Side-chain changes in a nanobody modelled against an excisionase family protein

The target was an excisionase family DNA-binding protein from Corynebacterium, possibly a single domain of the full protein. The site on it comprised two helical patches and the loop residues following each, and the binder was a nanobody (VHH) of 126 residues. All structures and binding outcomes described here were predicted by computation, and none was measured in an assay.

Target sequence: MSKEHRRQERPQRLITQGDAADMLGVSVDTIRRRIADGSIRGFRVGRAVRVCEADAWRLARPIPVTD

Starting nanobody sequence: DVQLVESGGGLVQAGGSLRLSCAASGFTFSNYLMYWGRQAPGKGREWVSGISRKGKSTAYASSVKGRFTISRDNAKNTLYLQMNNLKPEDTALYYCVKTKSRFIPPGGVTEDDLYWGQGTQVTVSS

Residues are numbered sequentially along each chain, without an antibody numbering scheme. On the target, one helical patch included D19, D22, M23 and L24, followed by G25. The other included E53, W57, L59 and A60, followed by a loop from R61 to V65. In the starting model, the binder's CDR2 faced D19, D22, M23, E53 and W57, while its CDR3 reached L24, G25, A60, P62 and I63. From CDR1, L33 rested on target M23 and W57, and Y35 hydrogen-bonded to the backbone of target A60. Framework W47 lay against target R61 and P62. Each step altered the running best, initially the starting design, and was compared with it.

Step 1. The predicted binding verdict for I104A in the binder was that it worsened. In CDR3, I104 had formed a backbone-to-backbone hydrogen bond with target L24 and packed against L24 and A60. Alanine kept the bond and the L24 contact but no longer reached A60, which suggested that a methyl group was too small for this nonpolar patch. The change was discarded.

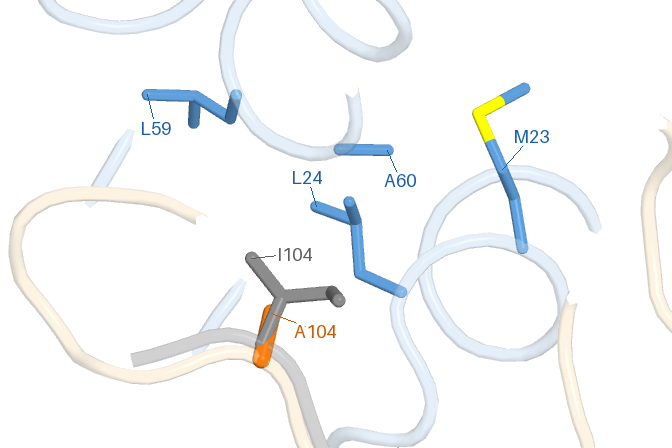
I104A near target M23, L24, L59 and A60, with the old side chain in gray, the new one in orange and target residues in blue. Dashes in these pictures mark polar contacts in a single prediction; some don't hold up in repeat predictions, and the text doesn't count them.

Step 2. The change was S52F/I104L/P106D, and its predicted effect was a looser hold on the target. In CDR2, S52 had rested against target M23; in CDR3, I104 had contacted L24 and A60, and P106 had grazed L59. The variant could not be placed on the target with confidence, so its new contacts were unknown. A bulky ring at 52, altered branching at 104 or a charge replacing the rigid proline could each have contributed. None was retained.

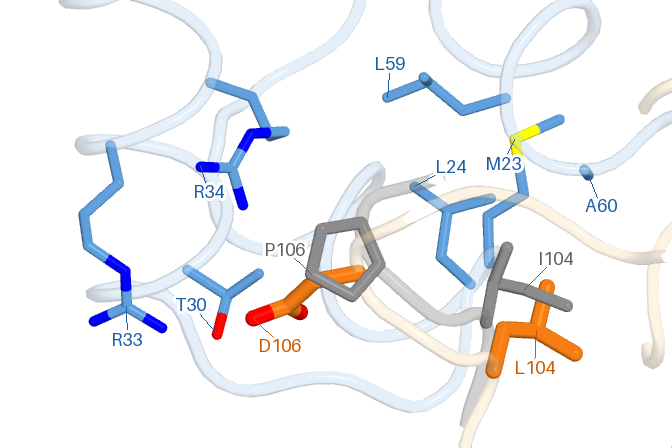
I104L and P106D, with target residues including M23, L24, L59 and A60.

Step 3. Owing to L33K/I51T, the modelled complex weakened greatly. L33 in CDR1 had lain against target M23 and W57, whereas I51 in CDR2 had only brushed W57. No reliable binding arrangement emerged. Placing a charged lysine against two hydrophobic side chains was a plausible cause, although the polar threonine might also have disturbed the nanobody's own packing. Both changes were dropped.

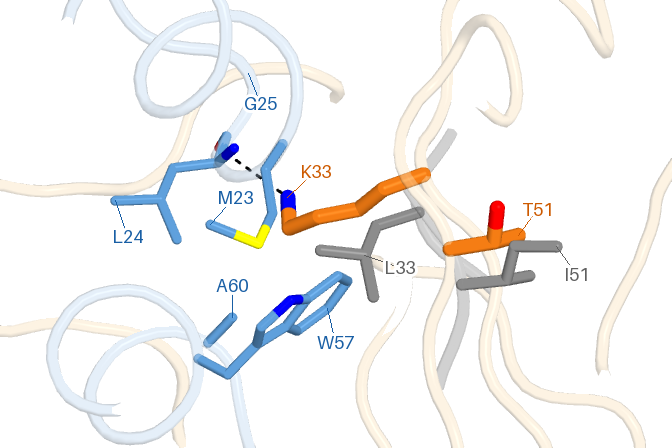
L33K and I51T, with target residues including M23, W57 and A60.

Step 4. The S52M/R53Q/I104V variant was predicted to bind the target better. In CDR2, M52 extended the serine's contact with target M23 to include D19. Q53 gave up the arginine's salt bridge and packing with D22, but kept the hydrogen bond to its backbone, added one to the backbone of M23 and packed on that residue. In CDR3, V104 preserved the isoleucine's interactions with target L24 and A60 and also met L59. A closer fit around M23 and L59 may have outweighed the lost charge pair, but no single change could be credited. This variant became the running best.

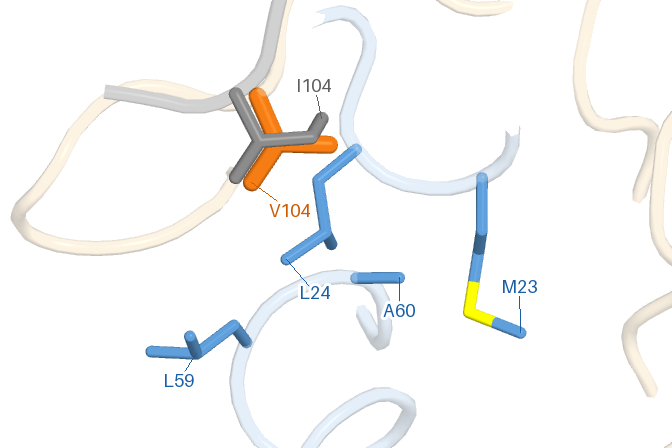
I104V beside target M23, L24, L59 and A60.

Step 5. In short, G50S/G108R/L114R was expected to give much worse binding. G50 in CDR2 had made marginal contact with target W57. In CDR3, G108 had skirted L59 and I63, and L114 had packed against P62. The position of the variant on the target was uncertain. Replacing two glycines may have crowded the interface, and both arginines brought charge toward nonpolar surfaces, but these effects could not be separated. The running best was unchanged.

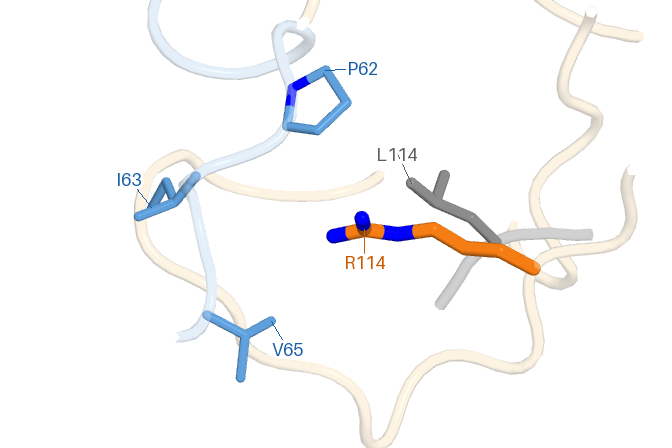
L114R near target P62, I63 and V65, with the variant laid onto the earlier design's pose.

Step 6. The model suggested that I51V/A59R/G108R severely hindered recognition of the target. The binder's A59, in CDR2, had sat against target W57, while I51 and G108 had made only glancing contacts. Again, no dependable arrangement was found. G108R was shared with step 5, which made it a suspect, but it was never tested alone, and a long, charged side chain at 59 might also have fitted poorly beside W57. The changes were set aside.

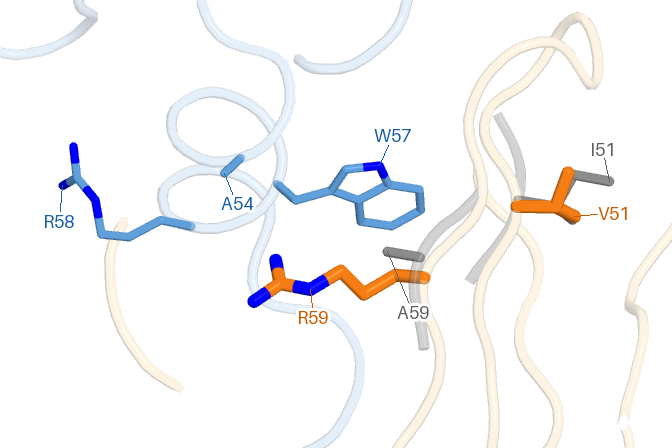
A59R and I51V near target A54, W57 and R58.

Step 7. For S57M/V109A/E111D, the computed verdict was that binding worsened markedly. S57 in CDR2 had hydrogen-bonded to target E53 and W57. In CDR3, V109 had packed on A60 and P62 and paired its backbone with that of I63, and E111 had touched V65. The variant's contacts could not be established with confidence. Methionine lacked the serine hydroxyl and the other two changes shortened side chains facing the target loop, so several supports may have weakened at once. None was kept.

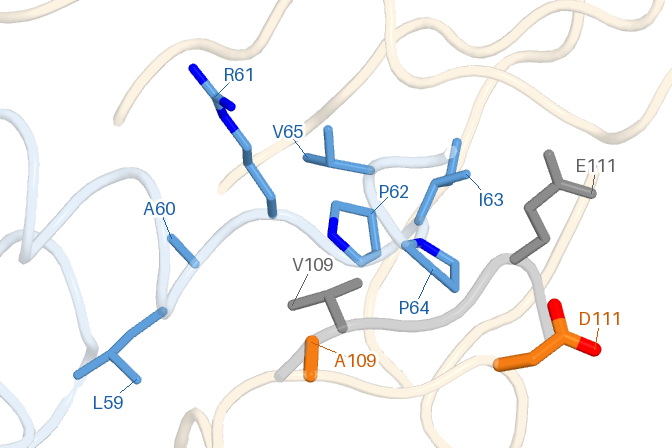
V109A and E111D along the target stretch from L59 to V65.

Step 8. With the change L33V/F103Y/V104N, the predicted hold on the target became far looser. V33 retained the leucine's contacts with target M23 and W57, and Y103, like the phenylalanine before it, only grazed the region around G25. N104, however, lost the backbone bond to target L24 and the packing on L24, L59 and A60, merely brushing L24 and V26. The binder's Q53 also lost its bond to the M23 backbone. A polar amide on the hydrophobic patch seemed the likeliest cause, consistent with step 1, though it was not isolated. The variant was discarded.

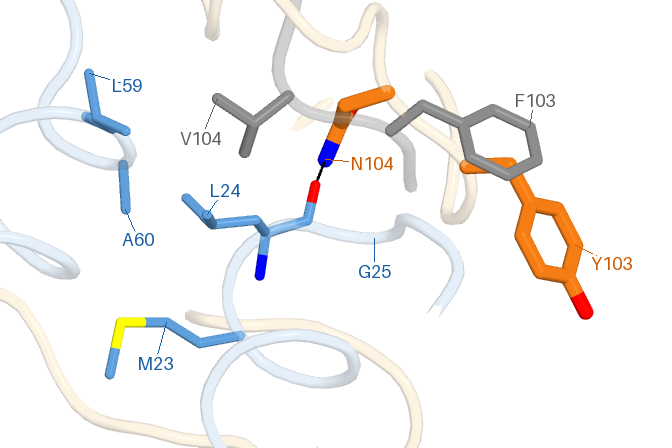
V104N and F103Y near target M23, L24, G25, L59 and A60.

Step 9. As a result of E111F, the complex was predicted to strengthen. The glutamate in CDR3 had packed only against target V65. Phenylalanine instead lay along P62, I63 and P64 and formed a backbone-to-backbone hydrogen bond with I63. Aromatic rings pack well against prolines, which probably explained why this side chain suited the loop. The change was carried into the running best.

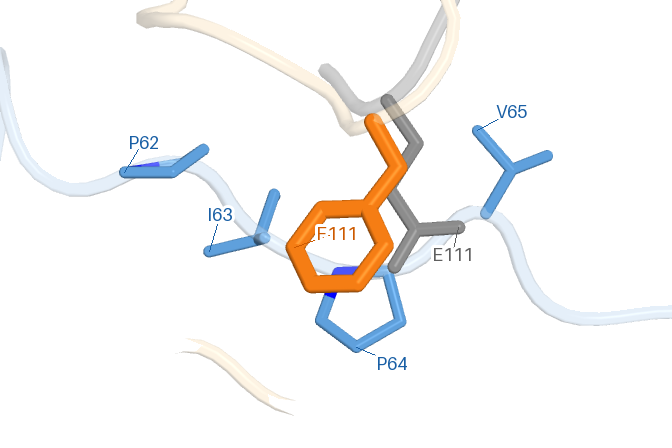
E111F beside target P62, I63, P64 and V65.

Step 10. The S57G/A59I/F103L variant bound the target worse in the model. G57 lost the serine's hydrogen bonds to target E53 and W57 and remained only loosely near them and R13. I59 kept the contact with W57 and added R61, and the binder's M52 now reached W57 too. L103 only skimmed target L24, G25 and V26, where phenylalanine had packed on G25. The added packing apparently failed to offset the loss of the hydroxyl, the ring or both. The running best stood.

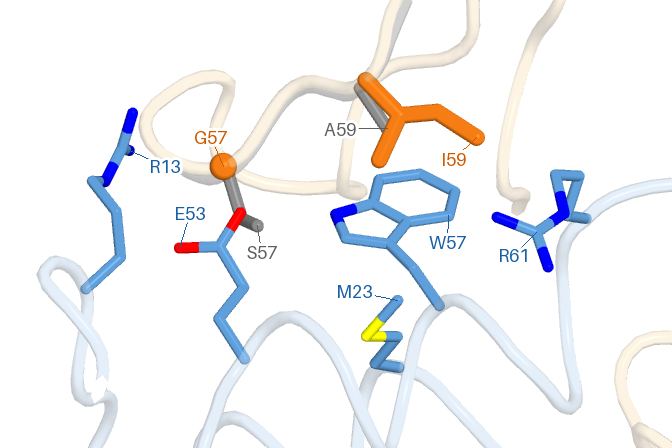
S57G and A59I near target R13, M23, E53, W57 and R61.

Step 11. The prediction for K54S/L114V, in brief, was better binding. K54 in CDR2 had by then been only marginally in contact with target D22, and serine made no persistent contact. In CDR3, shortening L114 to valine reduced its packing on target P62 to a light touch, while the binder's Y35 gained packing on A60. The smaller side chains may have let the binder settle differently, but the contacts did not clearly explain the gain. Both changes entered the running best.

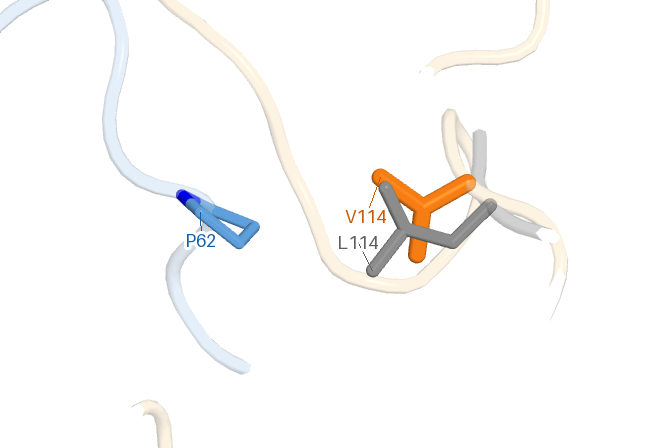
L114V beside target P62.

Step 12. According to the model, N31D/K56R had essentially no effect on recognition of the target. Position 31 in CDR1 had no lasting target contact with either side chain. In CDR2, R56 formed the same salt bridge with target D19 as the lysine had, suggesting that either positive group could serve. Neither change was adopted.

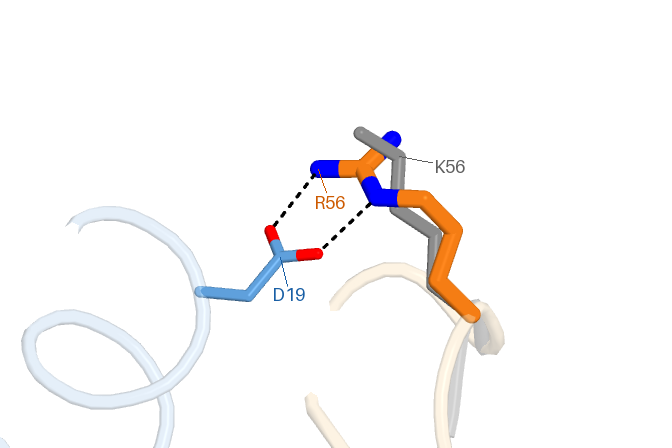
K56R beside target D19.

Step 13. For N31D alone, the verdict was that predicted binding held steady. Neither asparagine nor aspartate engaged the target, so the added charge evidently mattered little here. Together with step 12, this implied that K56R was also roughly neutral. The running best kept N31.

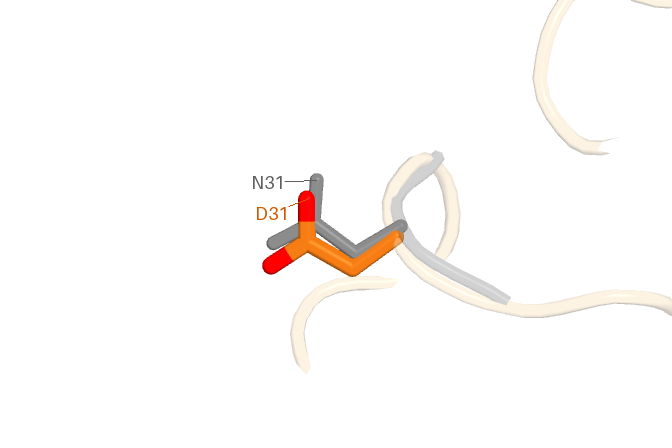
N31D, with no target residue close enough to be drawn.

Step 14. The change was F111I, and the computed hold on the target was much looser. Isoleucine kept the backbone bond with target I63 but lost the ring's packing on P62, I63 and P64, touching V65 instead, as the original glutamate had. The binder's neighbouring T110 and D112 both lost their contacts with V65. Hydrophobicity alone therefore seemed insufficient, and the broad, flat ring was probably what fitted this loop. F111 was retained.

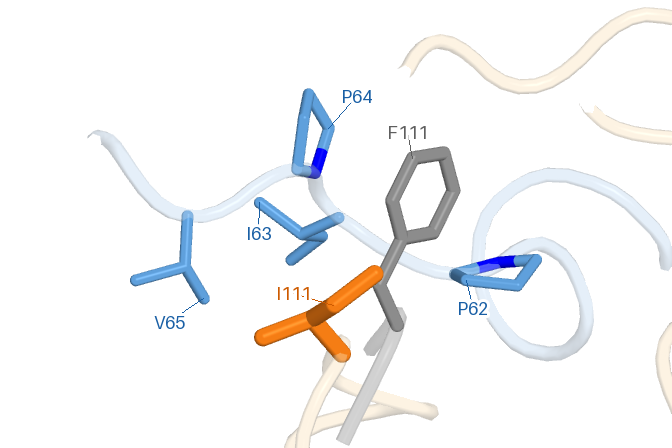
F111I beside target P62, I63, P64 and V65.

Step 15. With K56R/T99L, the modelled complex stayed about as stable as before. Arginine again preserved the salt bridge to target D19, and position 99 in CDR3 had no consistent target contact as either threonine or leucine. The binder's Y35 lost its packing on target A60 without evident cost, which cautioned against attributing the gain in step 11 to that contact. The changes were not carried forward.

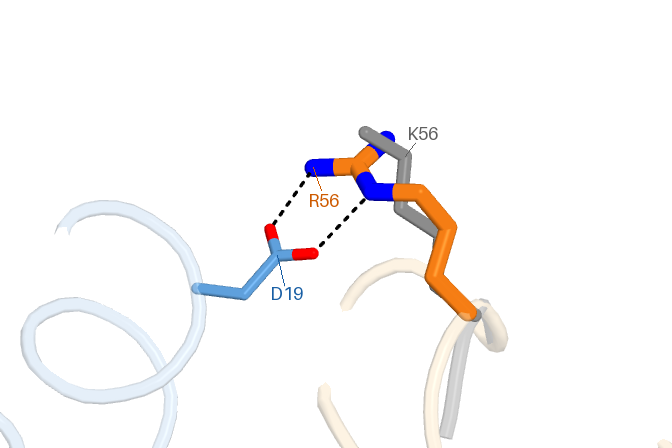
K56R next to target D19.

Step 16. The G50V variant was expected to bind the target far worse. Valine packed against target W57, which the CDR2 glycine had only brushed, and the binder's M52 also gained contact with W57. These added contacts did not account for the outcome. One possibility was that a side chain here crowded the tryptophan or strained the binder, which would also fit the result for the variant containing G50S in step 5. Glycine was kept.

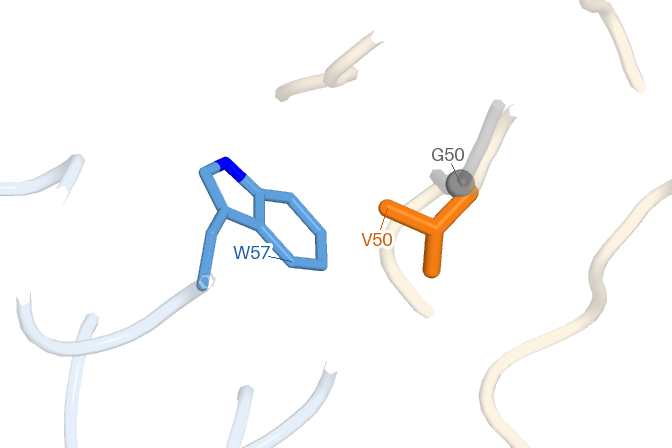
G50V beside target W57.

Step 17. In summary, Q53I/R102T/T110F gave much worse predicted binding. I53 lost the glutamine's hydrogen bonds to the backbone of target D22 and M23, along with its packing on M23. In CDR3, T102 grazed target L24 and G25 just as arginine had, and F110 added I63 to the threonine's contact with V65. However, the binder's V104 lost its packing on target L59, and V109 lost both its backbone bond to L59 and its packing on A60. Removal of the amide at 53, displacement of CDR3 by the new ring, or both may have been responsible. The variant was discarded.

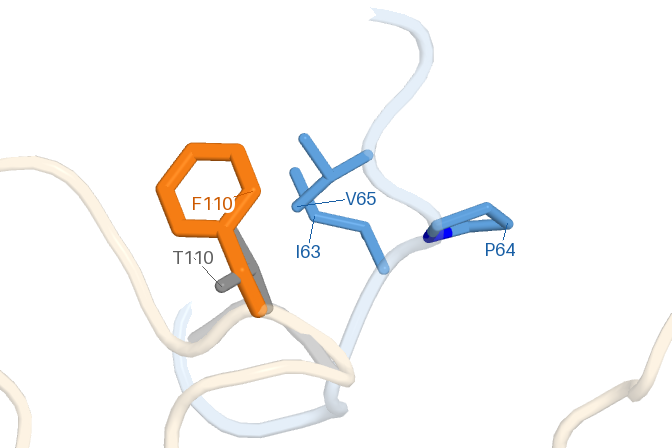
T110F near target I63, P64 and V65.

The best design overall was that of step 11, carrying S52M/R53Q/K54S/I104V/E111F/L114V. It was predicted to bind far better than the starting nanobody, and its interface was modelled with confidence.

Final nanobody sequence: DVQLVESGGGLVQAGGSLRLSCAASGFTFSNYLMYWGRQAPGKGREWVSGIMQSGKSTAYASSVKGRFTISRDNAKNTLYLQMNNLKPEDTALYYCVKTKSRFVPPGGVTFDDVYWGQGTQVTVSS

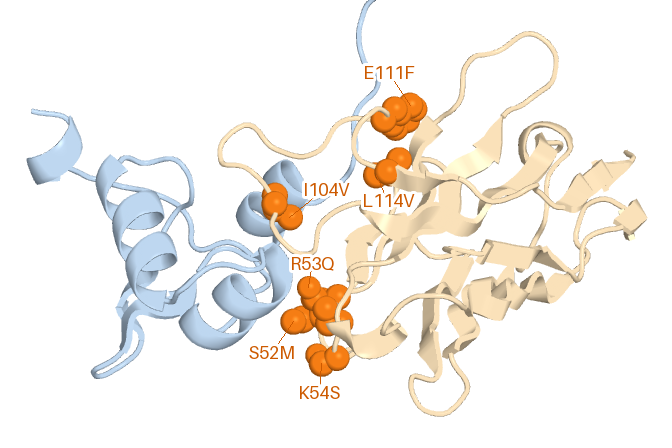
The whole final complex, with the target in pale blue, the binder in pale orange and side chains that differ from the start as orange spheres.

Taken together, the predictions favored a binder whose CDR3 combined backbone hydrogen bonds with fitted nonpolar packing. The clearest preference was for an aromatic ring at 111, lying along target P62 to P64. Position 104 suited a branched hydrophobic residue such as valine against target L24, L59 and A60, while V109 bonded to the backbone of L59 and I63. Binder Y35 and W47, never varied, also covered target P62.

Across the helices, the favored design placed hydrophobic L33 on target W57 and M52 on M23. It offered hydrogen-bonding side chains at 53, for the backbone of target D22 and M23, and at 57, for target E53 and W57, with lysine or arginine at 56 opposite D19. The evidence for most of these came from combined changes. Binder positions 31 and 99 appeared tolerant of the substitutions tried. The predictions argued against enlarging G50, shrinking residue 104 to alanine or replacing the ring at 111 with isoleucine, and, less directly, against putting charged or polar side chains on the target's hydrophobic patches.